# Binder notebook: a minibinder against a Staphylococcus acetyltransferase

The target is a GCN5-related N-acetyltransferase from Staphylococcus.

Target sequence: MENIEILIKKTPELTPEELVQIMIERVKVFVVEQNCPYQEIDEEDFNAEHVILKKDNQIAAYARLLKTEEDFRIGRVIVVKAYRKNKLGYQLMEIAIDALRKKDAEKSIKISAQEHLLKFYGSFGFKRISETYLEDNIPHVDMILEGK
Starting binder sequence: QYEDEDEDEEDKEERKERLVESVNEDLDLLSELFYRFNGGLGLSDEEFAKLMKKFADALLEEIKKQ

A model of the two together, with the target as the first chain:
């Protein structure tokens, strides 16, 4: 087992270098790799919490956690290309879900998932709650993990 | 669909220009995130500029590879 450092920080708790590196990785994946020219860094980042898995002092996986009045949201789920064969996506999601359950186990968790990841998110118990829709020309579905 | 293999040079340049414009919009909001929290972090103008340049350079390099 390789050593993975886990950081969970709200935006104001990030160092300047951490914030820049998170945003580099997000824009690299969601804008450049996906050829999707949209504004990736958004207003929700001001009040977000960030789950960061690091290996060798580099970001290996990342997710953004949001809290609304009614639910939690997980988004911006990344496994950095060099680490995609190490099952870090499953570890990342388990850590993210556990962190939210510790805040309020009865609150549901919602995601707006790219359609091709339906089975991946389903493996954690998320269930589809919408028809397929396009977001920036990429097919998405809404999914929910119900509270306990 | 992998469109990049069949693009002509003009289409490729338009695609890259849209990506650059998108990166610039993200840079603006990243700058606002830093500005909002900079007073608690103590960054000088030089440190701030260096970090914004790091973001821009990393993403322009990725766009060049496309």
């Amino acid at each position: 087992m390789e050593n993975i450092e886990i950081l969970i920080k709200k935006t104001p708790e990030l160092t300047p270098e951490e914030l820049v590196q998170i945003m580099i990785e997000r824009v690299k994946v969601f804008v450049v790799e996906q050829n999707c020219p949209y504004q990736e860094i958004d207003e929700e980042d001001f009040n977000a919490e960030h789950v960061i898995l690091k290996k060798d002092n580099q970001i290996a996986a990342y997710a953004r956690l949001l809290k609304t009045e009614e639910d939690f949201r997980i988004g911006r789920v990344i496994v950095v290309k060099a680490y995609r064969k190490n099952k870090l996506g499953y570890q990342l999601m388990e850590i993210a879900i556990d962190a939210l359950r510790k805040k309020d186990a009865e609150k549901s968790i919602k995601i707006s998932a790219q359609e091709h990841l339906l089975k991946f998110y389903g493996s954690f118990g998320f269930k589809r709650i919408s028809e397929t829709y396009l977001e920036d020309n990429i097919p998405h579905v809404d999914m929910i993990l119900e509270g306990k | 669909q992998y469109e990049d293999e069949d693009e002509d040079e003009e289409d490729k340049e338009e695609r890259k220009e849209r990506l650059v414009e998108s990166v610039n919009e993200d840079l603006d909001l990243l700058s606002e995130l830093f500005y909002r929290f900079n007073g608690g972090l103590g960054l000088s103008d030089e440190e701030f500029a260096k970090l914004m340049k790091k973001f821009a350079d990393a993403l322009l390099e990725e766009i060049k590879k496309q």

The structures and binding outcomes here are all computed, not measured, so experiments may tell a different story.

## Design 1: S22F

Binder Ser22 sits on helix 1, the first long helix. In the starting design it rests against target Pro37 and its side chain hydrogen-bonds to the backbone of Tyr38. The swap puts a large aromatic ring in place of this small polar group.

Variant S22F -> predicted affinity loss. The starting design remains the running best.

Phe22 touches both Pro37 and Tyr38, but the hydrogen bond is gone. Elsewhere, binder Leu51 picks up a contact with target Glu17. The likely reason for the loss is that phenylalanine's side chain cannot hydrogen-bond as serine's does, and the extra ring contact does not make up for it.

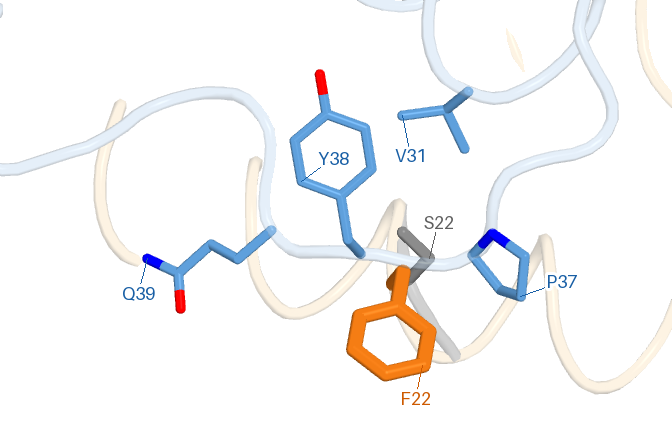
Close-up of S22F, with the old side chain in gray, the new one in orange and target residues Val31, Pro37, Tyr38 and Gln39 in blue. Dashes in these pictures mark polar contacts in a single prediction; the text goes by what most predictions agree on, which may be fewer bonds.

## Design 2: L30I

Binder Leu30, also on helix 1, touches target Leu19 and Met23, two greasy side chains on a target helix. The swap to isoleucine keeps the same number of carbons but moves the branch closer to the backbone.

Against the running best, the L30I variant loses on predicted affinity, and by a wide margin. The starting design stays in place.

Ile30 keeps Met23, gives up Leu19 and reaches Ile41 instead. Nearby, binder Leu29 gains a contact with target Gln39. Both residues are equally greasy, so the change of shape is the probable culprit, although the contact list alone does not account for so large a drop.

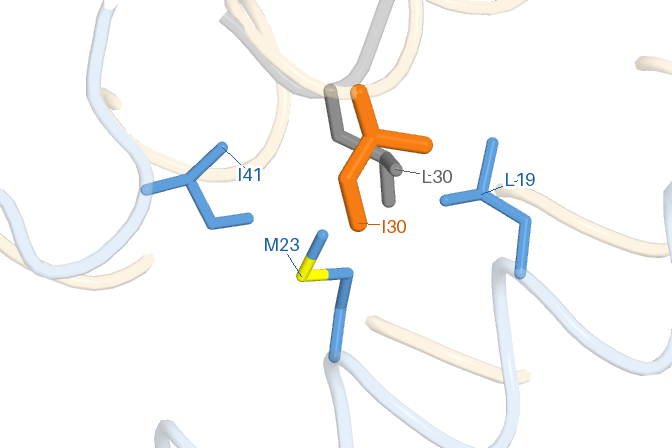
Close-up of L30I beside target residues Leu19, Met23 and Ile41.

## Design 3: F37Y

Binder Phe37 lies further along helix 1, against target Thr11, Pro12 and Phe46. The swap adds a hydroxyl to the ring and changes little else.

According to the structural model, F37Y leaves predicted binding to the target about where it was. The swap is not carried forward.

Tyr37 keeps all three neighbors, and its side chain gains a hydrogen bond to the backbone of Phe46. Binder Leu51 also touches target Glu17. The new bond brings no visible predicted benefit, perhaps because the hydroxyl gives up contact with water to make it.

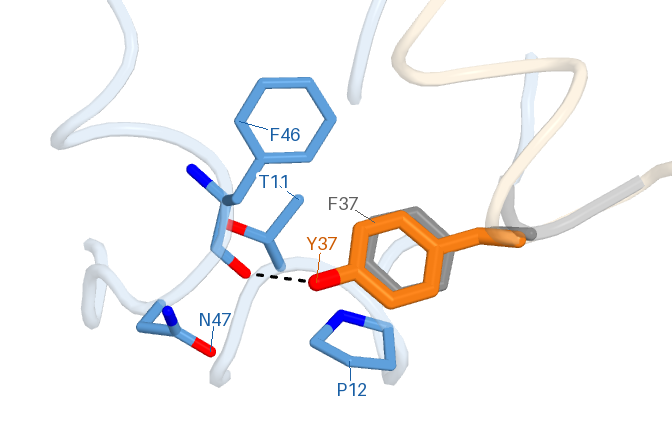
Close-up of F37Y beside target residues Thr11, Pro12, Phe46 and Asn47.

## Design 4: F34Y

Binder Phe34, on helix 1, touches target Pro16, Leu19 and Val20, an entirely nonpolar set of neighbors. The swap again adds a hydroxyl to an aromatic ring.

Looking at F34Y, the predicted binding verdict is unfavorable. The starting design is still the running best.

Tyr34 keeps Pro16 but loses Leu19 and Val20. Binder Leu51 gains target Glu17, while binder Glu62 comes close to target Glu33, and these two carry the same charge. A polar hydroxyl is probably a poor match for such a greasy patch.

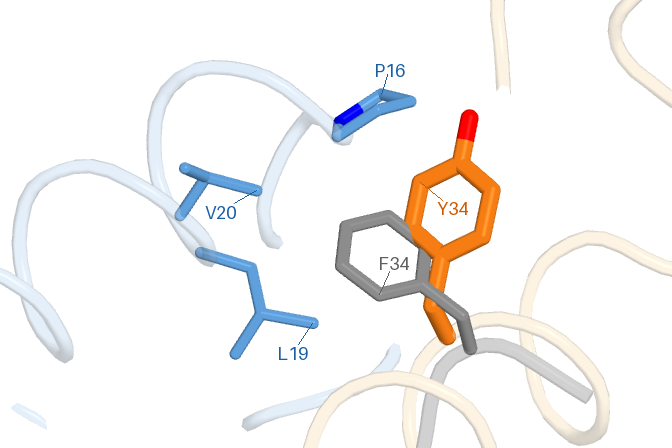
Close-up of F34Y beside target residues Pro16, Leu19 and Val20.

## Design 5: F37M

This design returns to binder Phe37 and its neighbors Thr11, Pro12 and Phe46 on the target. The swap replaces the flat ring with methionine's flexible, nonpolar chain.

Variant F37M -> predicted affinity parity, or close to it. Phe37 stays in the running best.

Met37 keeps Thr11, drops Pro12 and Phe46, and finds Leu19. Binder Glu62 again lies near target Glu33. Since tyrosine also comes out about even here, the position seems to accept different side chains as long as they are large and can make nonpolar contact.

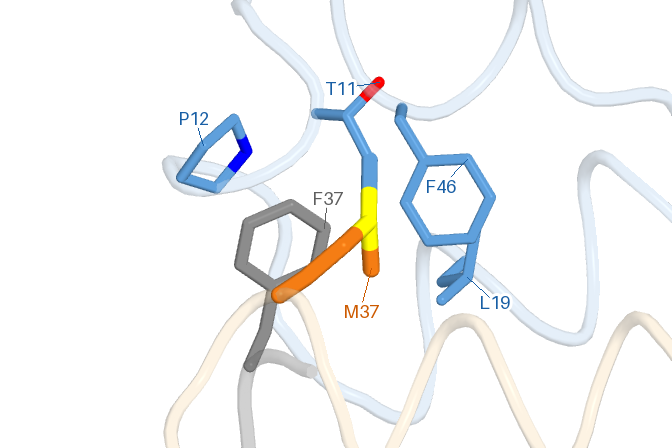
Close-up of F37M beside target residues Thr11, Pro12, Leu19 and Phe46.

## Design 6: L19I + R36P + L59W

Three swaps arrive together. On helix 1, binder Leu19 touches target Val31, Asn35 and Pro37, and binder Arg36 lies against Phe46. On helix 2, binder Leu59 touches Val27 and Lys28. They become isoleucine, proline and tryptophan.

Against the running best, the L19I + R36P + L59W variant loses heavily on predicted affinity. None of the three is kept.

The model does not place this variant reliably on the target, so no new contacts can be read from it. Proline is a known helix breaker and Arg36 sits in a helix, which makes R36P a reasonable suspect. No variant tests the swaps separately, so the blame cannot be assigned.

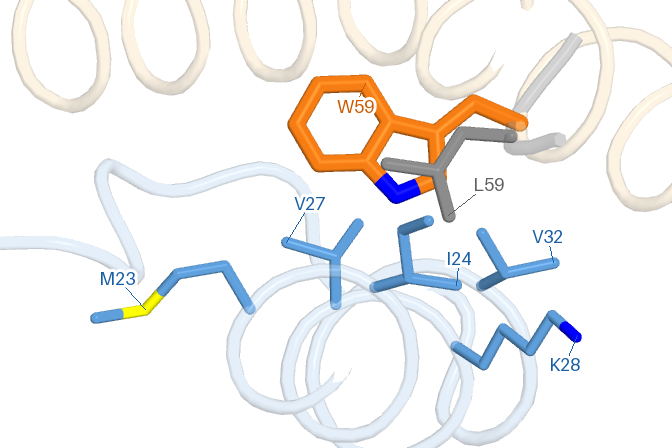
Close-up of L59W beside target residues Met23, Ile24, Val27, Lys28 and Val32.

## Design 7: L33I

Binder Leu33, on helix 1, touches target Asp45 and Phe46. As at position 30, the swap trades leucine for isoleucine.

According to the structural model, L33I increases predicted binding to the target. It is carried forward, and the running best now has Ile33.

Ile33 keeps Phe46 and no longer touches Asp45. One contact fewer does not explain a gain. Perhaps little is lost because a greasy side chain gets little from a charged aspartate, but the source of the improvement remains unclear.

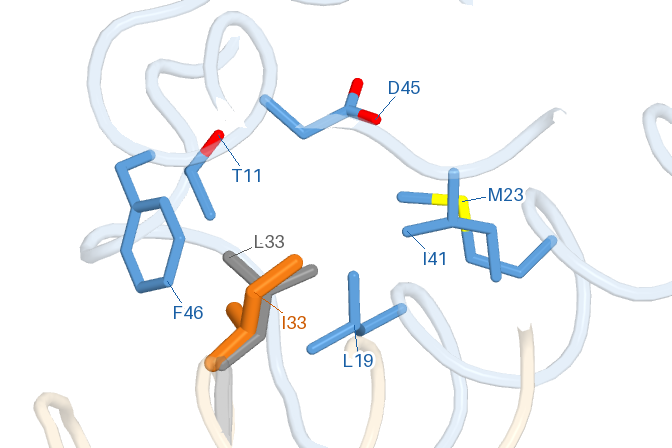
Close-up of L33I beside target residues Thr11, Leu19, Met23, Ile41, Asp45 and Phe46.

## Design 8: F34I + L59F + E62K

Three more swaps come as a group. Binder Phe34 touches target Pro16, Leu19 and Val20. On helix 2, Leu59 touches Val27 and Lys28, and Glu62 lies along Lys28. They become isoleucine, phenylalanine and lysine.

Looking at F34I + L59F + E62K, the predicted binding verdict is unfavorable. The design with Ile33 remains the running best.

Phe59 spreads over Ile24, Val27, Lys28 and Val32, and Lys62 touches Val32 and forms a salt bridge with target Glu33. Ile34, however, only grazes its three old neighbors. That weakened contact may outweigh the gains on helix 2, but the swaps are not separated, so this is only a guess.

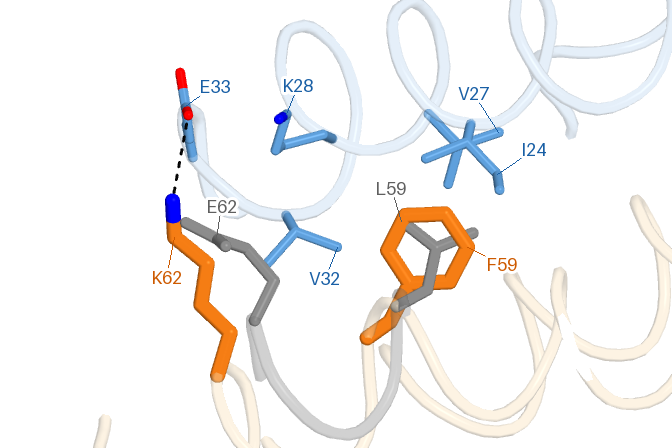
Close-up of L59F and E62K beside target residues Ile24, Val27, Lys28, Val32 and Glu33.

## Design 9: F34Y, now beside Ile33

F34Y returns, this time in a binder that carries Ile33. Phe34 still touches target Pro16, Leu19 and Val20 before the swap.

Variant F34Y -> predicted affinity parity, approximately. Phe34 stays.

Tyr34 again keeps only Pro16, but binder Ile33 now reaches Leu19. That contact may partly cover for what the tyrosine gives up, which would fit the milder result. The same swap can evidently score differently when its neighbor changes.

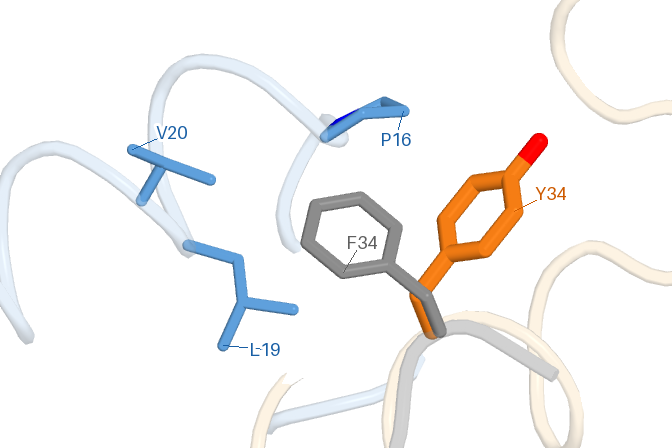
Close-up of F34Y beside target residues Pro16, Leu19 and Val20.

## Design 10: D26N

Binder Asp26, on helix 1, touches target Val27, Gln39, Glu40 and Ile41, and its side chain hydrogen-bonds to the backbone of Glu40 and Ile41. The swap keeps nearly the same size and shape but removes the negative charge.

Against the running best, the D26N variant wins on predicted affinity. It is carried forward, so the running best now has Asn26 and Ile33.

Asn26 keeps every contact and adds a hydrogen bond to the backbone of Tyr38. The backbone of binder Glu25 also bonds to Gln39. A neutral side chain probably suits this spot better because target Glu40 is itself negatively charged.

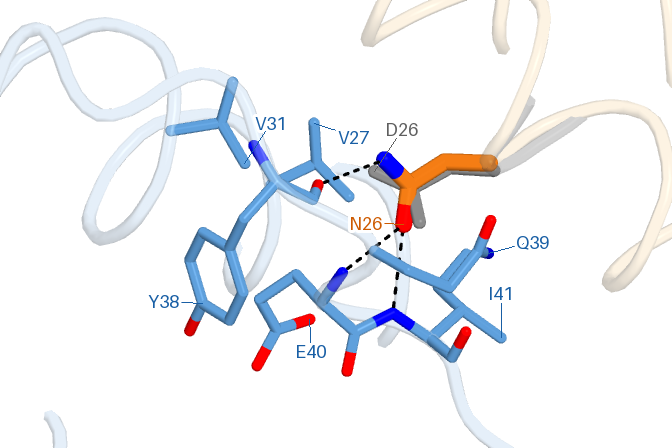
Close-up of D26N beside target residues Val27, Val31, Tyr38, Gln39, Glu40 and Ile41.

## Design 11: F55I

Binder Phe55, on helix 2, touches target Met23, Ile24, Val27 and Ile41. The swap replaces its ring with a smaller branched side chain.

According to the structural model, F55I sharply decreases predicted binding to the target. Phe55 stays.

Ile55 keeps Ile24, gains Val20 and loses Met23, Val27 and Ile41. Nearby, Lys54 lets go of Val20 and Glu62 of Val32, while Gln66 trades its contact with Val32 for a hydrogen bond to that residue's backbone. Isoleucine is probably too small to fill the space the ring occupies.

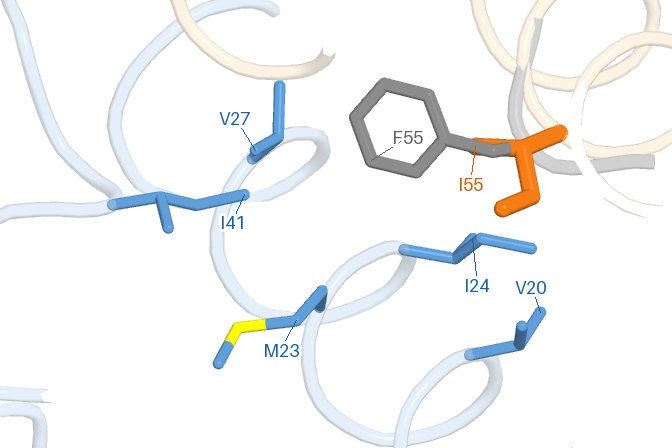
Close-up of F55I beside target residues Val20, Met23, Ile24, Val27 and Ile41.

## Design 12: L43V

Binder Leu43 sits in the loop between the helices and touches target Pro16. The swap shortens it by one carbon.

Looking at L43V, the predicted binding verdict is neutral. Leu43 stays in the running best.

Val43 still touches Pro16. Leu51 gains Glu17, Lys54 loses Val20, and Glu62 moves away from both Val32 and Glu33. With its one contact intact, the smaller nonpolar side chain seems to do the same job.

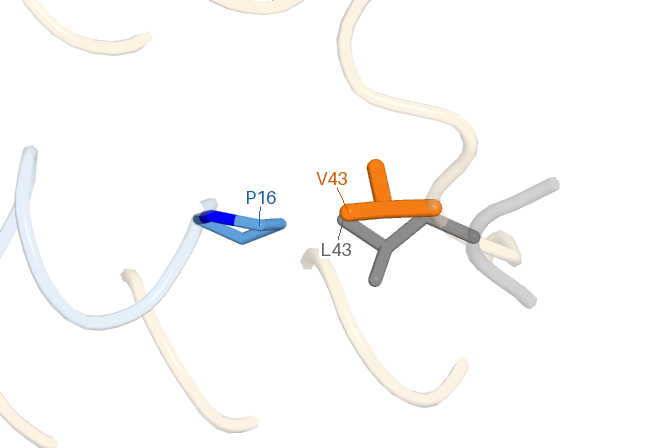
Close-up of L43V beside target residue Pro16.

## Design 13: E32R

Binder Glu32, on helix 1, has only a glancing contact with target Phe46. The swap reverses its charge from negative to positive.

Variant E32R -> predicted affinity parity, near enough. Glu32 stays.

Arg32 forms a salt bridge with target Glu43 and lies firmly against Phe46. Helix 2 shifts in its details: Glu62 loses Val32 and its closeness to Glu33, and Gln66 swaps side-chain contact with Val32 for a backbone hydrogen bond. The charge match looks good on paper, yet the contacts do not show why it earns nothing.

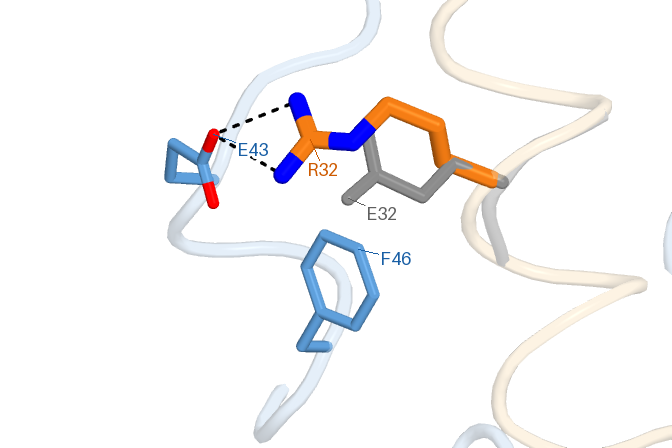
Close-up of E32R beside target residues Glu43 and Phe46.

## Design 14: L29M

Binder Leu29, on helix 1, touches target Ile41, Asp42 and Phe46. The swap exchanges one nonpolar side chain for a longer, more flexible one.

Against the running best, the L29M variant roughly ties on predicted affinity. Leu29 stays.

Met29 touches the same three residues. Asn26 gains a hydrogen bond to Gln39, and Lys54 loses Val20. Similar greasiness and unchanged neighbors fit the even result.

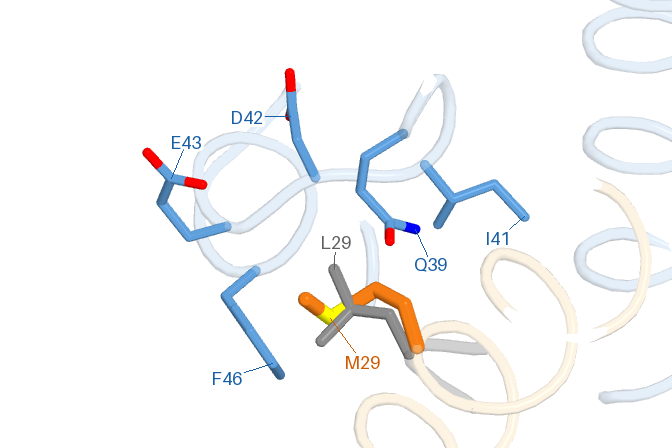
Close-up of L29M beside target residues Gln39, Ile41, Asp42, Glu43 and Phe46.

## Design 15: E3Y

Binder Glu3 lies in the loose stretch before helix 1 and has no lasting contact with the target. The swap replaces a charged side chain with an aromatic one.

According to the structural model, E3Y leaves predicted binding to the target essentially unaffected. Glu3 stays.

Tyr3 finds no lasting contact either. Further away, Glu62 forms a salt bridge with Lys28 and leaves Val32 and Glu33, while the backbone bond from Glu25 to Gln39 disappears. A residue that does not meet the target has little direct say in binding.

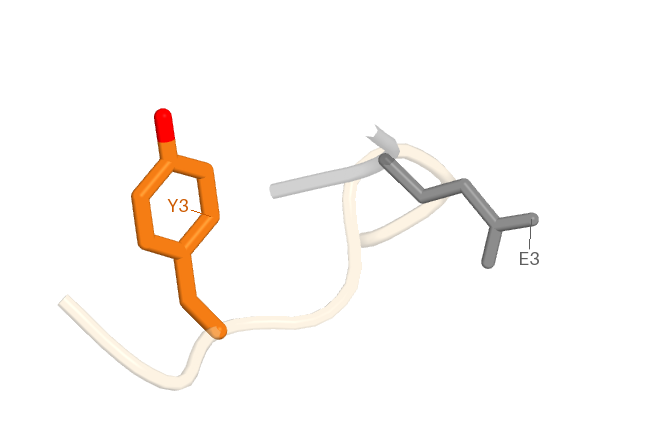
Close-up of E3Y, with the old binder laid onto the new pose and no target residue close enough to be drawn.

## Design 16: D11E + F34L + L41F

Three swaps on helix 1 come together. Binder Asp11 has no lasting contact with the target, Phe34 touches Pro16, Leu19 and Val20, and Leu41, near the helix's end, has no lasting contact in the running best. They become glutamate, leucine and phenylalanine.

Looking at D11E + F34L + L41F, the predicted binding verdict is favorable. All three are carried forward.

Leu34 keeps Pro16 and Leu19 but drops Val20, while Phe41 now touches Pro16 and Leu19. Leu51 gains Glu17, and Lys54 moves from Val20 to Ile24. Glu11 still touches nothing. A plausible reading is that the ring at 41 makes up for the smaller side chain at 34, but the three swaps are never tested apart.

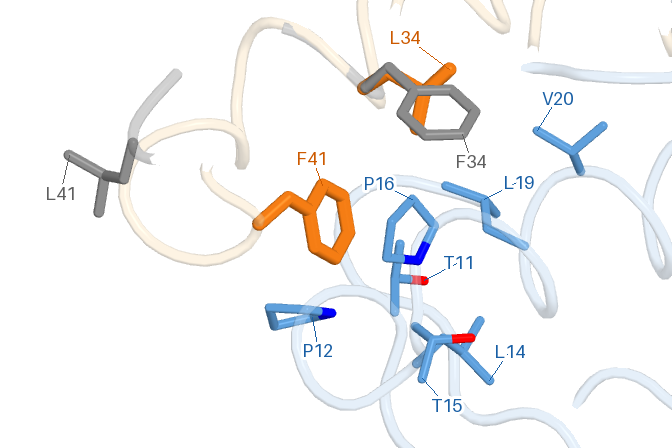
Close-up of F34L and L41F beside target residues Thr11, Pro12, Leu14, Thr15, Pro16, Leu19 and Val20.

## The overall best

Design 16 is the overall best, and its predicted binding is far better than the start's. It carries L33I, D26N, D11E, F34L and L41F.

Final binder sequence: QYEDEDEDEEEKEERKERLVESVNENLDLLSEILYRFNGGFGLSDEEFAKLMKKFADALLEEIKKQ

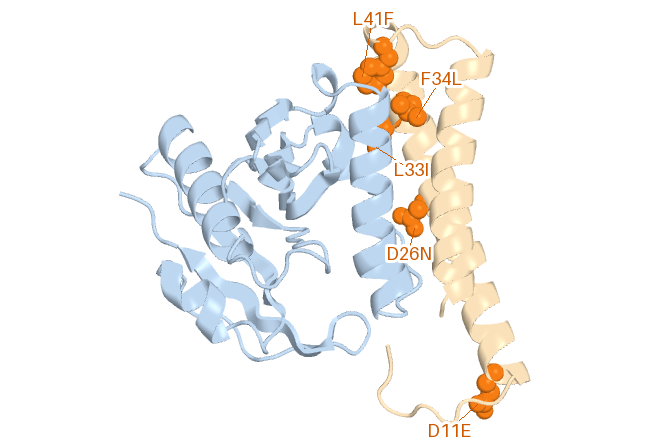
The whole final complex, with the target in pale blue, the binder in pale orange and the side chains that differ from the start as orange spheres.

## What this target wants from a binder

The predictions favor a greasy two-helix face with a few well-placed polar groups. Binder Phe55 carries much of it, filling the space among target Met23, Ile24, Val27 and Ile41. Isoleucine there is predicted to cost a great deal, so a large aromatic side chain is the safer choice. Leu30, against Leu19 and Met23, also looks sensitive to shape, since isoleucine does badly. Position 33 is the reverse, with isoleucine preferred over leucine beside Phe46. Swaps between these two residues therefore need testing site by site.

Near the target's Pro37 to Ile41 stretch, the predictions favor small or neutral polar side chains that hydrogen-bond to its backbone: serine at 22 and asparagine at 26. A bulky ring at 22 or a negative charge at 26 is best avoided.

Around target Pro16 and Leu19, positions 34 and 41 are best considered together. Leucine at 34 with phenylalanine at 41 appears in the best design, though their separate effects are unknown. Tyrosine at 34 ranges from worse to about even, depending on the background.

Other positions are more forgiving. Position 37 accepts phenylalanine, tyrosine or methionine, position 29 leucine or methionine, and position 43 leucine or valine. Reversing the charge at 32 changes little, even with a new salt bridge, so an added charge pair is no guarantee of a gain. Position 3 lies outside the interface. The roles of 19, 36, 59 and 62 remain open because their swaps came only in losing groups, though a proline within helix 1 is a sensible thing to avoid.